# Reading a helical minibinder against a LAGLIDADG-domain protein

Target, a homing endonuclease LAGLIDADG domain-containing protein from Bacteria: MGIEIGSKIRNQVKVPDWIEDNLGYKKKCIRGLFDTDGCFYIDKHLIRGKVYRNAGMNFTNRSIPLLMFFKSVLTEIGFAPIQTSKYCVVLRKWSDIVRYFGEIGSSNSKHLNKFRAYATDRKGVREVK

Starting binder, a 74-residue minibinder: QSEAEKLKDQYMSFFLGFFLYAKANGGESGEEILKKLKELAEKILKKLPEEERKKFKKMADELIDKAEKYLKSQ

Co-folded model of the target and the binder:
């Protein structure tokens, strides 16, 4: 009967050379990876009695080669990604996040809606004080 | 950017990201993944104005060919 449902096995996929050798493909690839398995999130921080709401973008994947590919492509094109854990790469600098959505883009409406809402809300909050 | 160019960008990014993601997460064979990507390309071709179909199909066929060659080299 051999039934495999919802496999937890992780393959250590090597990115093909035909992608690695083409910057345009690399950009489209990380767009697709983030759209599929990334997260746009809002962190709250309390610093000296003030609440700060900061956006972040993460890509979490148990394939180390794929995770490193994501980080290396972002680094190659001038972003400052941070690896925050074994399986997680984050983009935290707001100027980088804005640049990502402008240059790499997204086809994931959940990511886009969160980004746009935060960007609008951030402008109002930042300018009040 | 025209609607046709948006669909091309969406397909290319989805193809490249999904192919690697699915391989990494072990759900389906490479052949099954490519079958789904070919089917998606056909659906998009039907949405495109006739004058844009040739360019889209050329791009999709090139990606599919590269992926097929990669799977054979595994």
């Amino acid at each position: 009967m051999g039934i495999e449902i919802g496999s937890k096995i992780r393959n250590q996929v090597k990115v093909p050379d035909w992608i690695e050798d083409n910057l345009g493909y690399k950009k489209k690839c990380i767009r697709g990876l983030f759209d599929t398995d990334g997260c746009f999130y809002i962190d709250k921080h309390l610093i000296r009695g003030k609440v700060y709401r900061n956006a972040g973008m993460n890509f979490t994947n148990r394939s180390i080669p794929l995770l490193m590919f994501f980080k290396s492509v972002l680094t190659e094109i001038g972003f400052a990604p941070i690896q925050t854990s074994k399986y997680c790469v984050v983009l935290r600098k707001w100027s980088d996040i804005v640049r990502y959505f402008g240059e790499i883009g997204s086809s994931n409406s959940k990511h886009l809606n969160k980004f746009r809402a935060y960007a609008t809300d951030r402008k109002g909050v930042r300018e009040v004080k | 950017q025209s609607e046709a160019e948006k669909l091309k960008d969406q397909y290319m990014s989805f193809f490249l990201g999904f192919f690697l993601y699915a391989k990494a997460n072990g759900g389906e064979s490479g052949e099954e993944i490519l079958k789904k990507l070919k089917e998606l390309a056909e659906k998009i071709l039907k949405k495109l104005p006739e004058e844009e179909r040739k360019k889209f199909k050329k791009m999709a066929d090139e990606l599919i060919d590269k992926a097929e060659k990669y799977l054979k080299s595994q």

The binder meets the target mainly through its first helix, with support from its third. In the middle of helix 1, the binder's Leu16 packs on the target's Trp18, Ile19, Tyr25 and Cys29, while Leu20 packs on Val15, Cys29 and Leu66. Polar contacts surround this greasy centre. The binder's Asp9 forms a salt bridge with the target's Lys28, Ser13 packs on Lys28 and Arg31, and Tyr21 packs on Thr36 and Asp37. From helix 3, Leu63 and Lys66 reach the target's Tyr25, and Tyr70 sits against Pro16, in a target loop.

Structures and binding effects alike are computed estimates here, and only experiments could confirm them. Each variant is compared with the current lead, the best design so far, which at first is the starting binder.

## 1. G17F

The swap puts a phenylalanine at Gly17, on the target-facing side of helix 1. G17F likely makes the binder a much looser one than the current lead, so Gly17 stays.

Gly17 only grazes the target's Cys29, Gly32 and Leu33. Phe17 packs on Gly32, Leu33 and Thr36, so the loss comes despite more contact. A plausible reason is bulk: a large ring may not fit where the helices run close together.

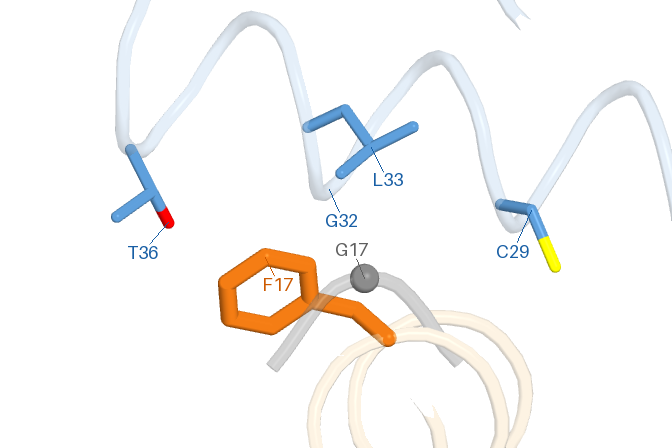
Close-up of G17F, with the old side chain in gray, the new one in orange and the target's Cys29, Gly32, Leu33 and Thr36 in blue. Only one of the repeated predictions is pictured each time, with dashes for its possible hydrogen bonds; the text goes by what most predictions agree on, which may be fewer bonds.

## 2. L16K

Here a lysine replaces Leu16, at the centre of helix 1's contact surface. What L16K produces, where the target is concerned, is predicted to be far weaker binding, and the lead keeps its leucine.

Leu16 packs on the target's Trp18, Ile19, Tyr25 and Cys29. For Lys16 the model settles on no reliable placement. The likely problem is a charged side chain facing a largely hydrophobic patch.

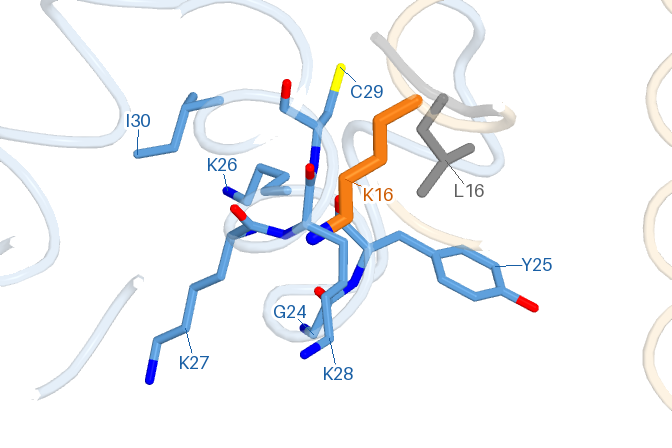
Close-up of L16K, laid onto the earlier design's pose, with the target's Gly24, Tyr25, Lys26, Lys27, Lys28, Cys29 and Ile30.

## 3. A67G

This swap trims Ala67, on helix 3, to glycine. The affinity conferred by A67G is predicted to trail that of the current lead, by a plain margin rather than a large one. Ala67 is retained.

Ala67 makes only a light contact with the target's Trp18, and Gly67 makes no lasting one. Glycine also makes helices more flexible, which may add to the cost of the missing methyl group.

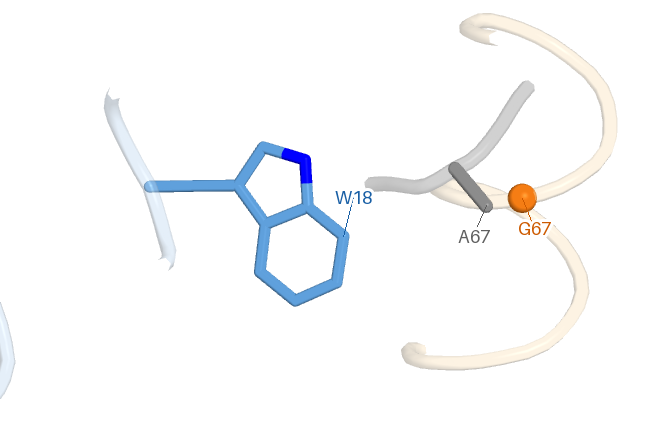
Close-up of A67G, with the target's Trp18.

## 4. M12W and S13E

Two neighbours on helix 1 change together: Met12 to tryptophan and Ser13 to glutamate. The binding of this M12W, S13E variant is predicted to be much weaker than that of the current lead, and neither swap is kept.

Met12 packs on the target's Tyr25 and Lys28, and Ser13 on Lys28 and Arg31. In the variant, neither new side chain has a placement the model can be sure of. Both are larger than what they replace, so crowding is possible, but the pair cannot show which swap does the harm.

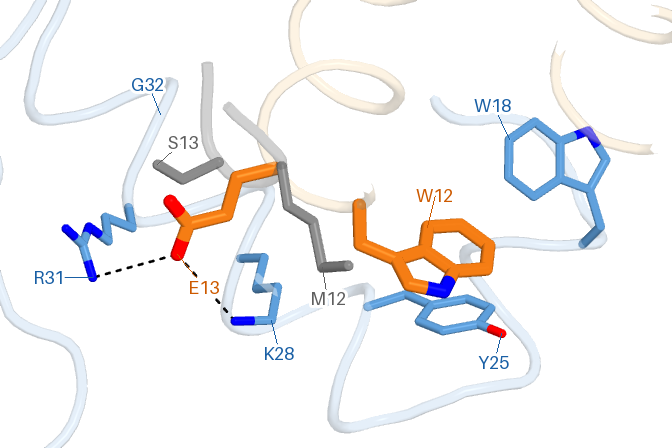
Close-up of M12W and S13E, with the target's Trp18, Tyr25, Lys28, Arg31 and Gly32.

## 5. S13Q

Now Ser13 changes alone, to glutamine. For the binder carrying S13Q, the association with the target is predicted to be strongly disfavored relative to the current lead, so serine remains.

Ser13 packs on the target's Lys28 and Arg31, whereas Gln13 has no dependable modelled position. Glutamine is also polar and uncharged, so the added length is the likelier culprit.

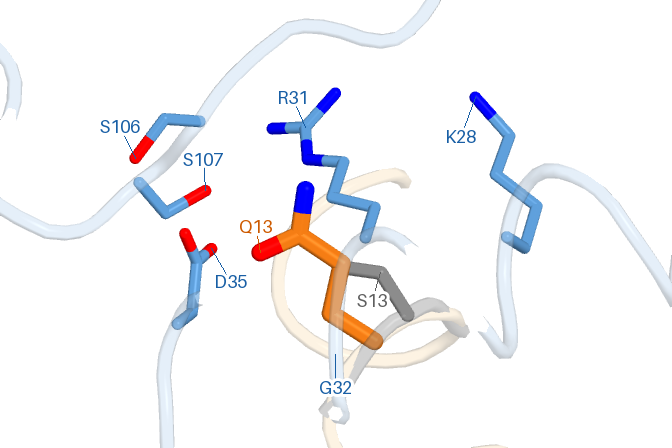
Close-up of S13Q, laid onto the earlier design's pose, with the target's Lys28, Arg31, Gly32, Asp35, Ser106 and Ser107.

## 6. Y21K

This swap turns Tyr21, further along helix 1, into lysine. Y21K is expected to strengthen the complex with the target by a plain margin. It becomes the current lead, and Lys21 is carried forward.

Tyr21 packs on the target's Thr36 and Asp37. Lys21 still packs on Asp37, but adds a salt bridge to it and a hydrogen bond to Thr36. Placing a positive charge beside the target's acidic Asp37 probably accounts for much of the gain. Nearby, the binder's Leu20 also picks up packing on Ile19.

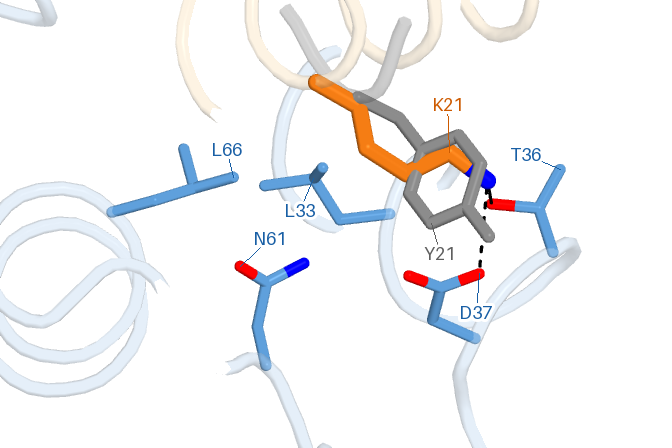
Close-up of Y21K, with the target's Leu33, Thr36, Asp37, Asn61 and Leu66.

## 7. L20S

Leu20, one helical turn beyond Leu16, is exchanged for serine. L20S likely makes the binder far looser than the current lead, which keeps Leu20.

In the lead, Leu20 packs on the target's Val15, Ile19, Cys29, Leu66 and Phe69. Ser20 has no clear modelled position among them. Serine is small and polar, so it probably cannot replace the hydrophobic packing lost here.

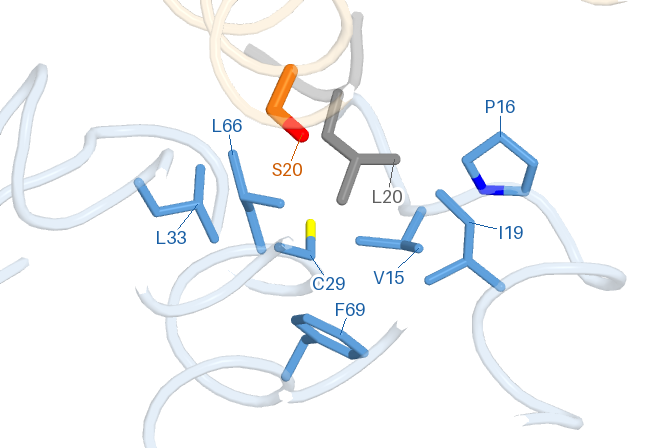
Close-up of L20S, with the target's Val15, Pro16, Ile19, Cys29, Leu33, Leu66 and Phe69.

## 8. M12L and S13E

Glutamate returns at position 13, this time with leucine at position 12. What M12L and S13E produce together, where the target is concerned, is predicted to be far weaker binding. Met12 and Ser13 both stay.

Leu12 keeps Met12's packing on the target's Tyr25 and Lys28. Glu13 packs on Lys28 and Arg31 as Ser13 does, and adds salt bridges to both and a hydrogen bond to Ser107. The one listed loss is Leu20's packing on Ile19. These contacts do not explain so large a drop, and the two swaps cannot be separated.

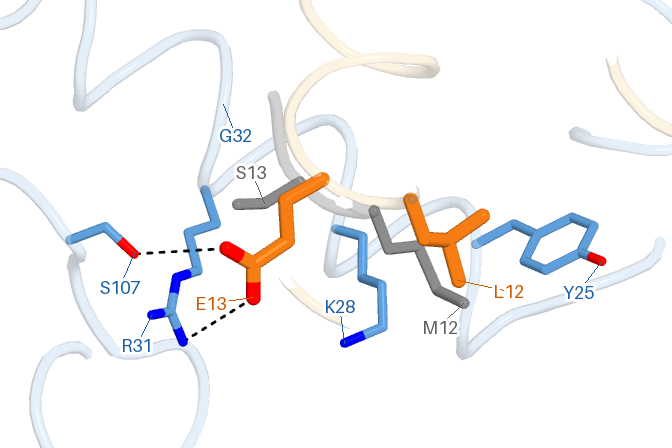
Close-up of M12L and S13E, with the target's Tyr25, Lys28, Arg31, Gly32 and Ser107.

## 9. L63F

On helix 3, Leu63 becomes phenylalanine. The affinity conferred by L63F is predicted to trail that of the current lead by a wide margin, and leucine is kept.

Leu63 packs on the target's Trp18 and Tyr25, but Phe63 reaches only Tyr25. On helix 1, Leu16 gains packing on Lys28 while Leu20 loses Leu66. The larger, stiffer ring may fit this spot less well and disturb the packing around it.

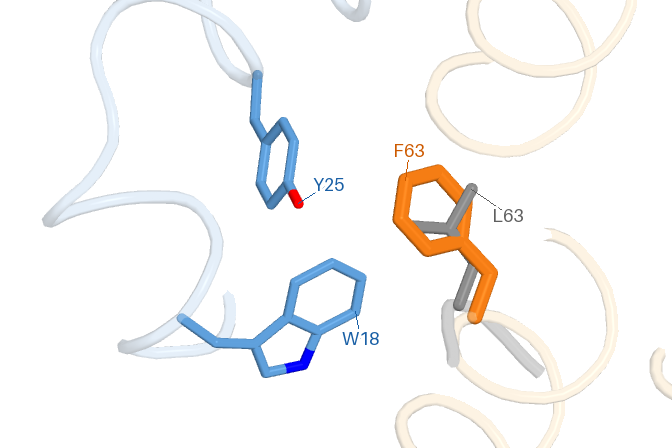
Close-up of L63F, with the target's Trp18 and Tyr25.

## 10. K21H and K66W

This pair spans two helices: Lys21 becomes histidine on helix 1, and Lys66 becomes tryptophan on helix 3. The binding assessed for the K21H, K66W variant is predicted to be much weaker than that of the current lead. Both lysines remain.

Lys21 has its salt bridge to the target's Asp37 and hydrogen bond to Thr36, while Lys66 packs on Trp18. Neither replacement is placed with any certainty. Histidine is shorter than lysine and usually carries less positive charge, which could weaken the pairing with Asp37, but the share owed to each swap is unknown.

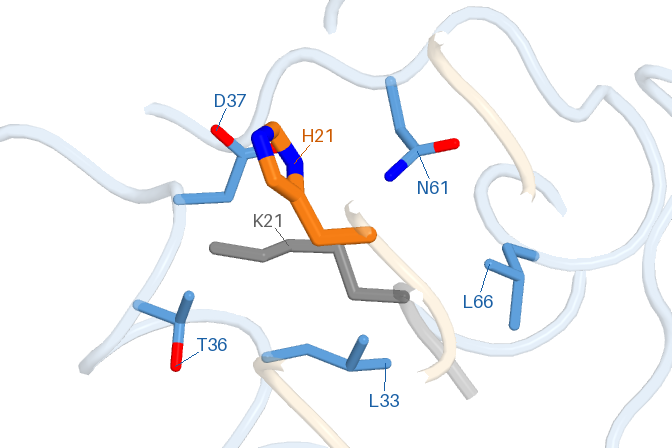
Close-up of K21H, with the target's Leu33, Thr36, Asp37, Asn61 and Leu66.

## 11. L20N

Leu20 is tested again, now as asparagine. For the binder carrying L20N, the association with the target is predicted to be heavily disfavored relative to the current lead, so Leu20 stays.

The contacts at stake are again the target's Val15, Ile19, Cys29, Leu66 and Phe69, and Asn20 has no trustworthy placement against them. Asparagine is closer to leucine in size than serine is, which points to polarity as the likely shared fault.

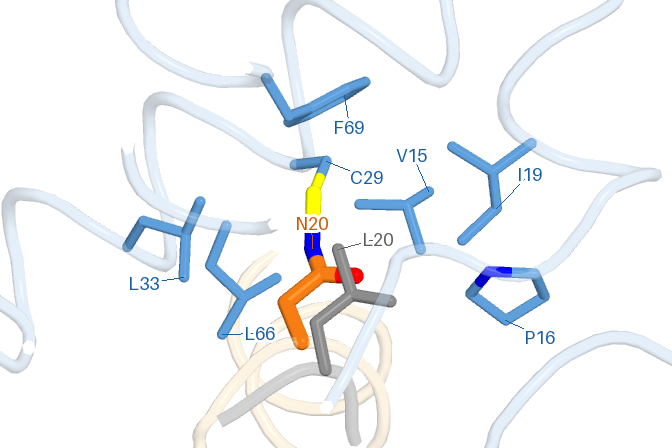
Close-up of L20N, with the target's Val15, Pro16, Ile19, Cys29, Leu33, Leu66 and Phe69.

## 12. L16F

Leu16 now gives way to phenylalanine, which is also hydrophobic. L16F is expected to weaken the complex with the target greatly, and the lead is unchanged.

Phe16 keeps all of Leu16's contacts, with the target's Trp18, Ile19, Tyr25 and Cys29, and adds Lys28. Around it, however, Ser13 loses its packing on Lys28 and Leu20 loses Ile19. The bulkier ring may be displacing its neighbours, so hydrophobic character alone does not seem to be enough here.

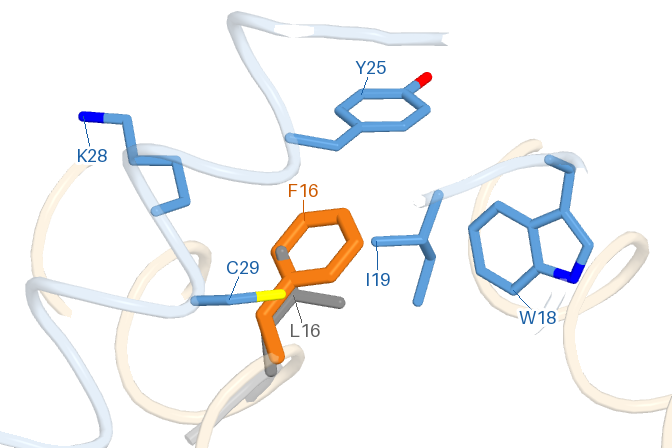
Close-up of L16F, with the target's Trp18, Ile19, Tyr25, Lys28 and Cys29.

## 13. D9I

Near the start of helix 1, Asp9 is replaced by isoleucine. D9I likely makes the binder tighter than the current lead, by a plain margin. It takes over as lead, carrying Ile9 together with Lys21.

Asp9 forms a salt bridge with the target's Lys28. Ile9 gives that up and packs on both Lys28 and Arg31, perhaps by resting on the carbon-rich stretches of those long side chains. On helix 3, Lys66 also gains packing on Tyr25.

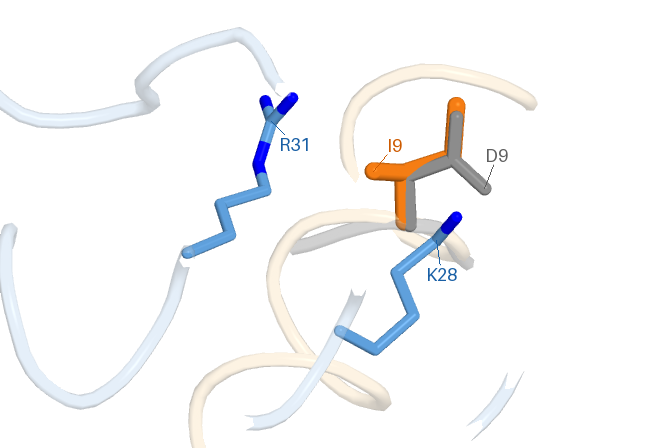
Close-up of D9I, with the target's Lys28 and Arg31.

## 14. Y70M

Tyr70, near the end of helix 3, becomes methionine. What Y70M produces, where the target is concerned, is predicted to be far weaker binding, so the tyrosine stays.

Both side chains pack on the target's Pro16, so the contacts alone do not account for the drop. Methionine lacks tyrosine's aromatic ring and hydroxyl group, and the loss of either could matter.

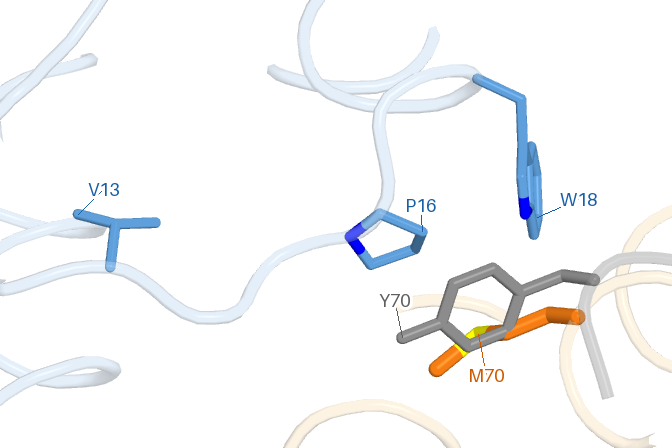
Close-up of Y70M, with the target's Val13, Pro16 and Trp18.

## 15. Q10H and K23I

Two helix 1 positions change at once: Gln10 to histidine and Lys23 to isoleucine. The affinity conferred by Q10H and K23I together is predicted to exceed that of the current lead by a plain margin. Both swaps join Ile9 and Lys21 in the new lead.

His10 packs on the target's Ser107, just as Gln10 does. Lys23 has no lasting contact in the previous lead, whereas Ile23 packs on Gln12 and Pro16, and its backbone hydrogen-bonds to the backbone of Gln12. Elsewhere, Phe19 gains packing on Trp18, and the backbones of Gly27 and Glu28 hydrogen-bond to that of the target's Ile9. The new contacts at position 23 suggest a role for isoleucine, but the pair does not isolate it.

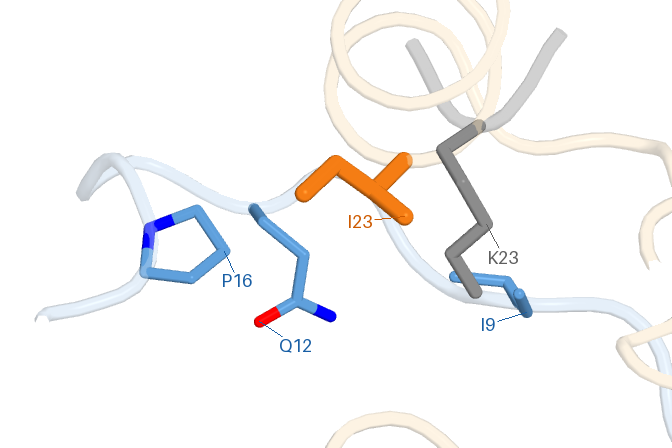
Close-up of K23I, with the target's Ile9, Gln12 and Pro16.

## 16. I9D

This swap restores aspartate at position 9, now alongside His10, Lys21 and Ile23. The binding of the I9D variant is predicted to be on par with that of the current lead, which keeps Ile9.

Asp9 regains the salt bridge with the target's Lys28 but gives up Ile9's packing on Lys28 and Arg31. Ser13 gains packing on Lys28, while Ile23 loses its contacts with Gln12 and Gly27 its hydrogen bond to the target's Ile9. The gains and losses may roughly cancel, so the earlier advantage of isoleucine seems to depend on the rest of the binder.

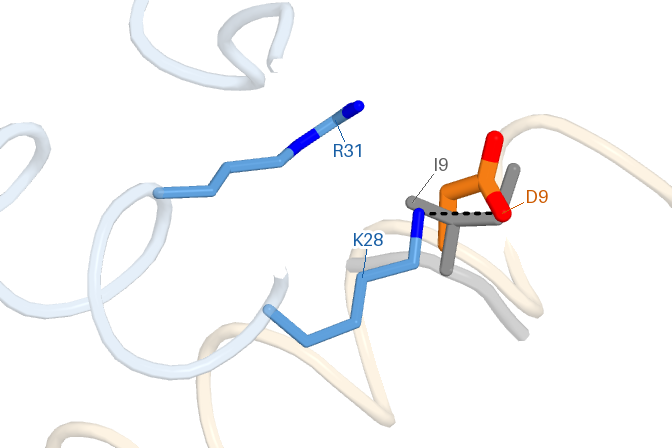
Close-up of I9D, with the target's Lys28 and Arg31.

## 17. G17A

Gly17 is revisited with alanine, the smallest step up in side-chain size. For the binder carrying G17A, the association with the target is predicted to be on par with the current lead, and glycine is retained.

Ala17 packs on the target's Gly32 and Leu33, which Gly17 merely grazes. Other contacts shift both ways: Glu62 gains a hydrogen bond to Tyr25, for example, while Leu20 loses Phe69 and Ile23 loses Gln12. A single methyl group is probably small enough to be accommodated.

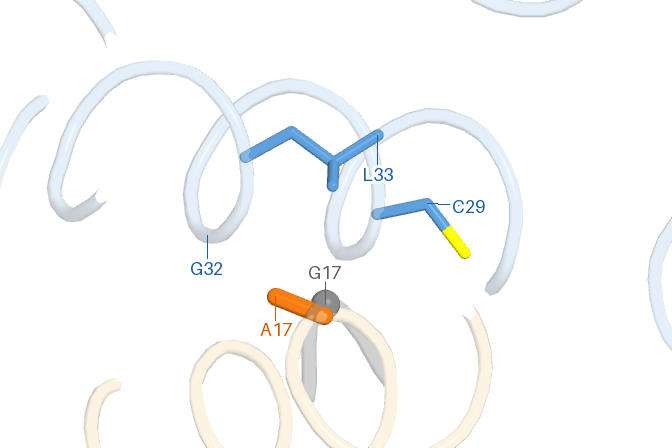
Close-up of G17A, with the target's Cys29, Gly32 and Leu33.

## The best design overall

The best design carries D9I, Q10H, Y21K and K23I, and is predicted to bind far better than the starting binder.

Best design: QSEAEKLKIHYMSFFLGFFLKAIANGGESGEEILKKLKELAEKILKKLPEEERKKFKKMADELIDKAEKYLKSQ

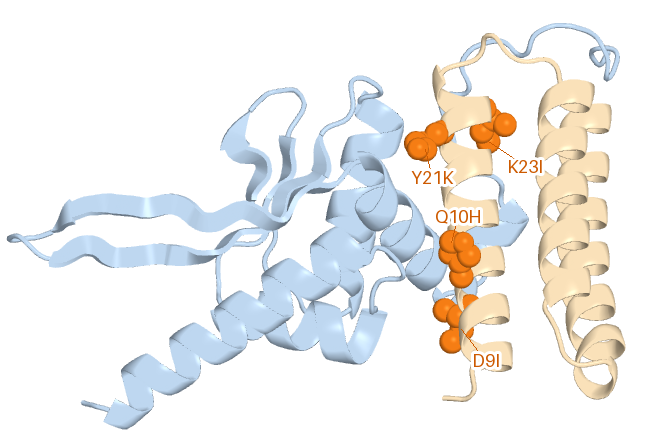
The whole complex, with the target in pale blue, the binder in pale orange and the side chains that differ from the start as orange spheres.

## What this target wants from a binder

The predictions favor a hydrophobic core on helix 1, built from leucines of the right size. At position 20, facing the target's Val15, Ile19, Cys29, Leu66 and Phe69, both polar replacements fail badly in the model. At position 16, facing Trp18, Ile19, Tyr25 and Cys29, a charge and a larger ring are both costly. Leu63 on helix 3 follows the same pattern, since phenylalanine is predicted to be much worse.

Close to the target, small residues are favored. Position 17 accepts glycine or alanine but not phenylalanine, and Ser13 is best left alone: glutamine is costly by itself, and glutamate appears only in losing pairs, even when modelled with salt bridges. On helix 3, alanine is preferred to glycine at position 67, and tyrosine to methionine at position 70, against Pro16.

Charge helps most clearly at position 21, where lysine can pair with the target's Asp37. Position 9 is more forgiving: isoleucine first beats aspartate, then merely matches it once His10 and Ile23 are present. Those two arrive together, so their separate worth is unsettled, although isoleucine at 23 has the clearer new contacts, with Gln12 and Pro16. Met12 and Lys66 change only alongside other residues, so their own preferences remain open.

Above all, the predictions warn against polar groups in the leucine core, bulky side chains where space looks tight, and counting added contacts as proof of tighter binding.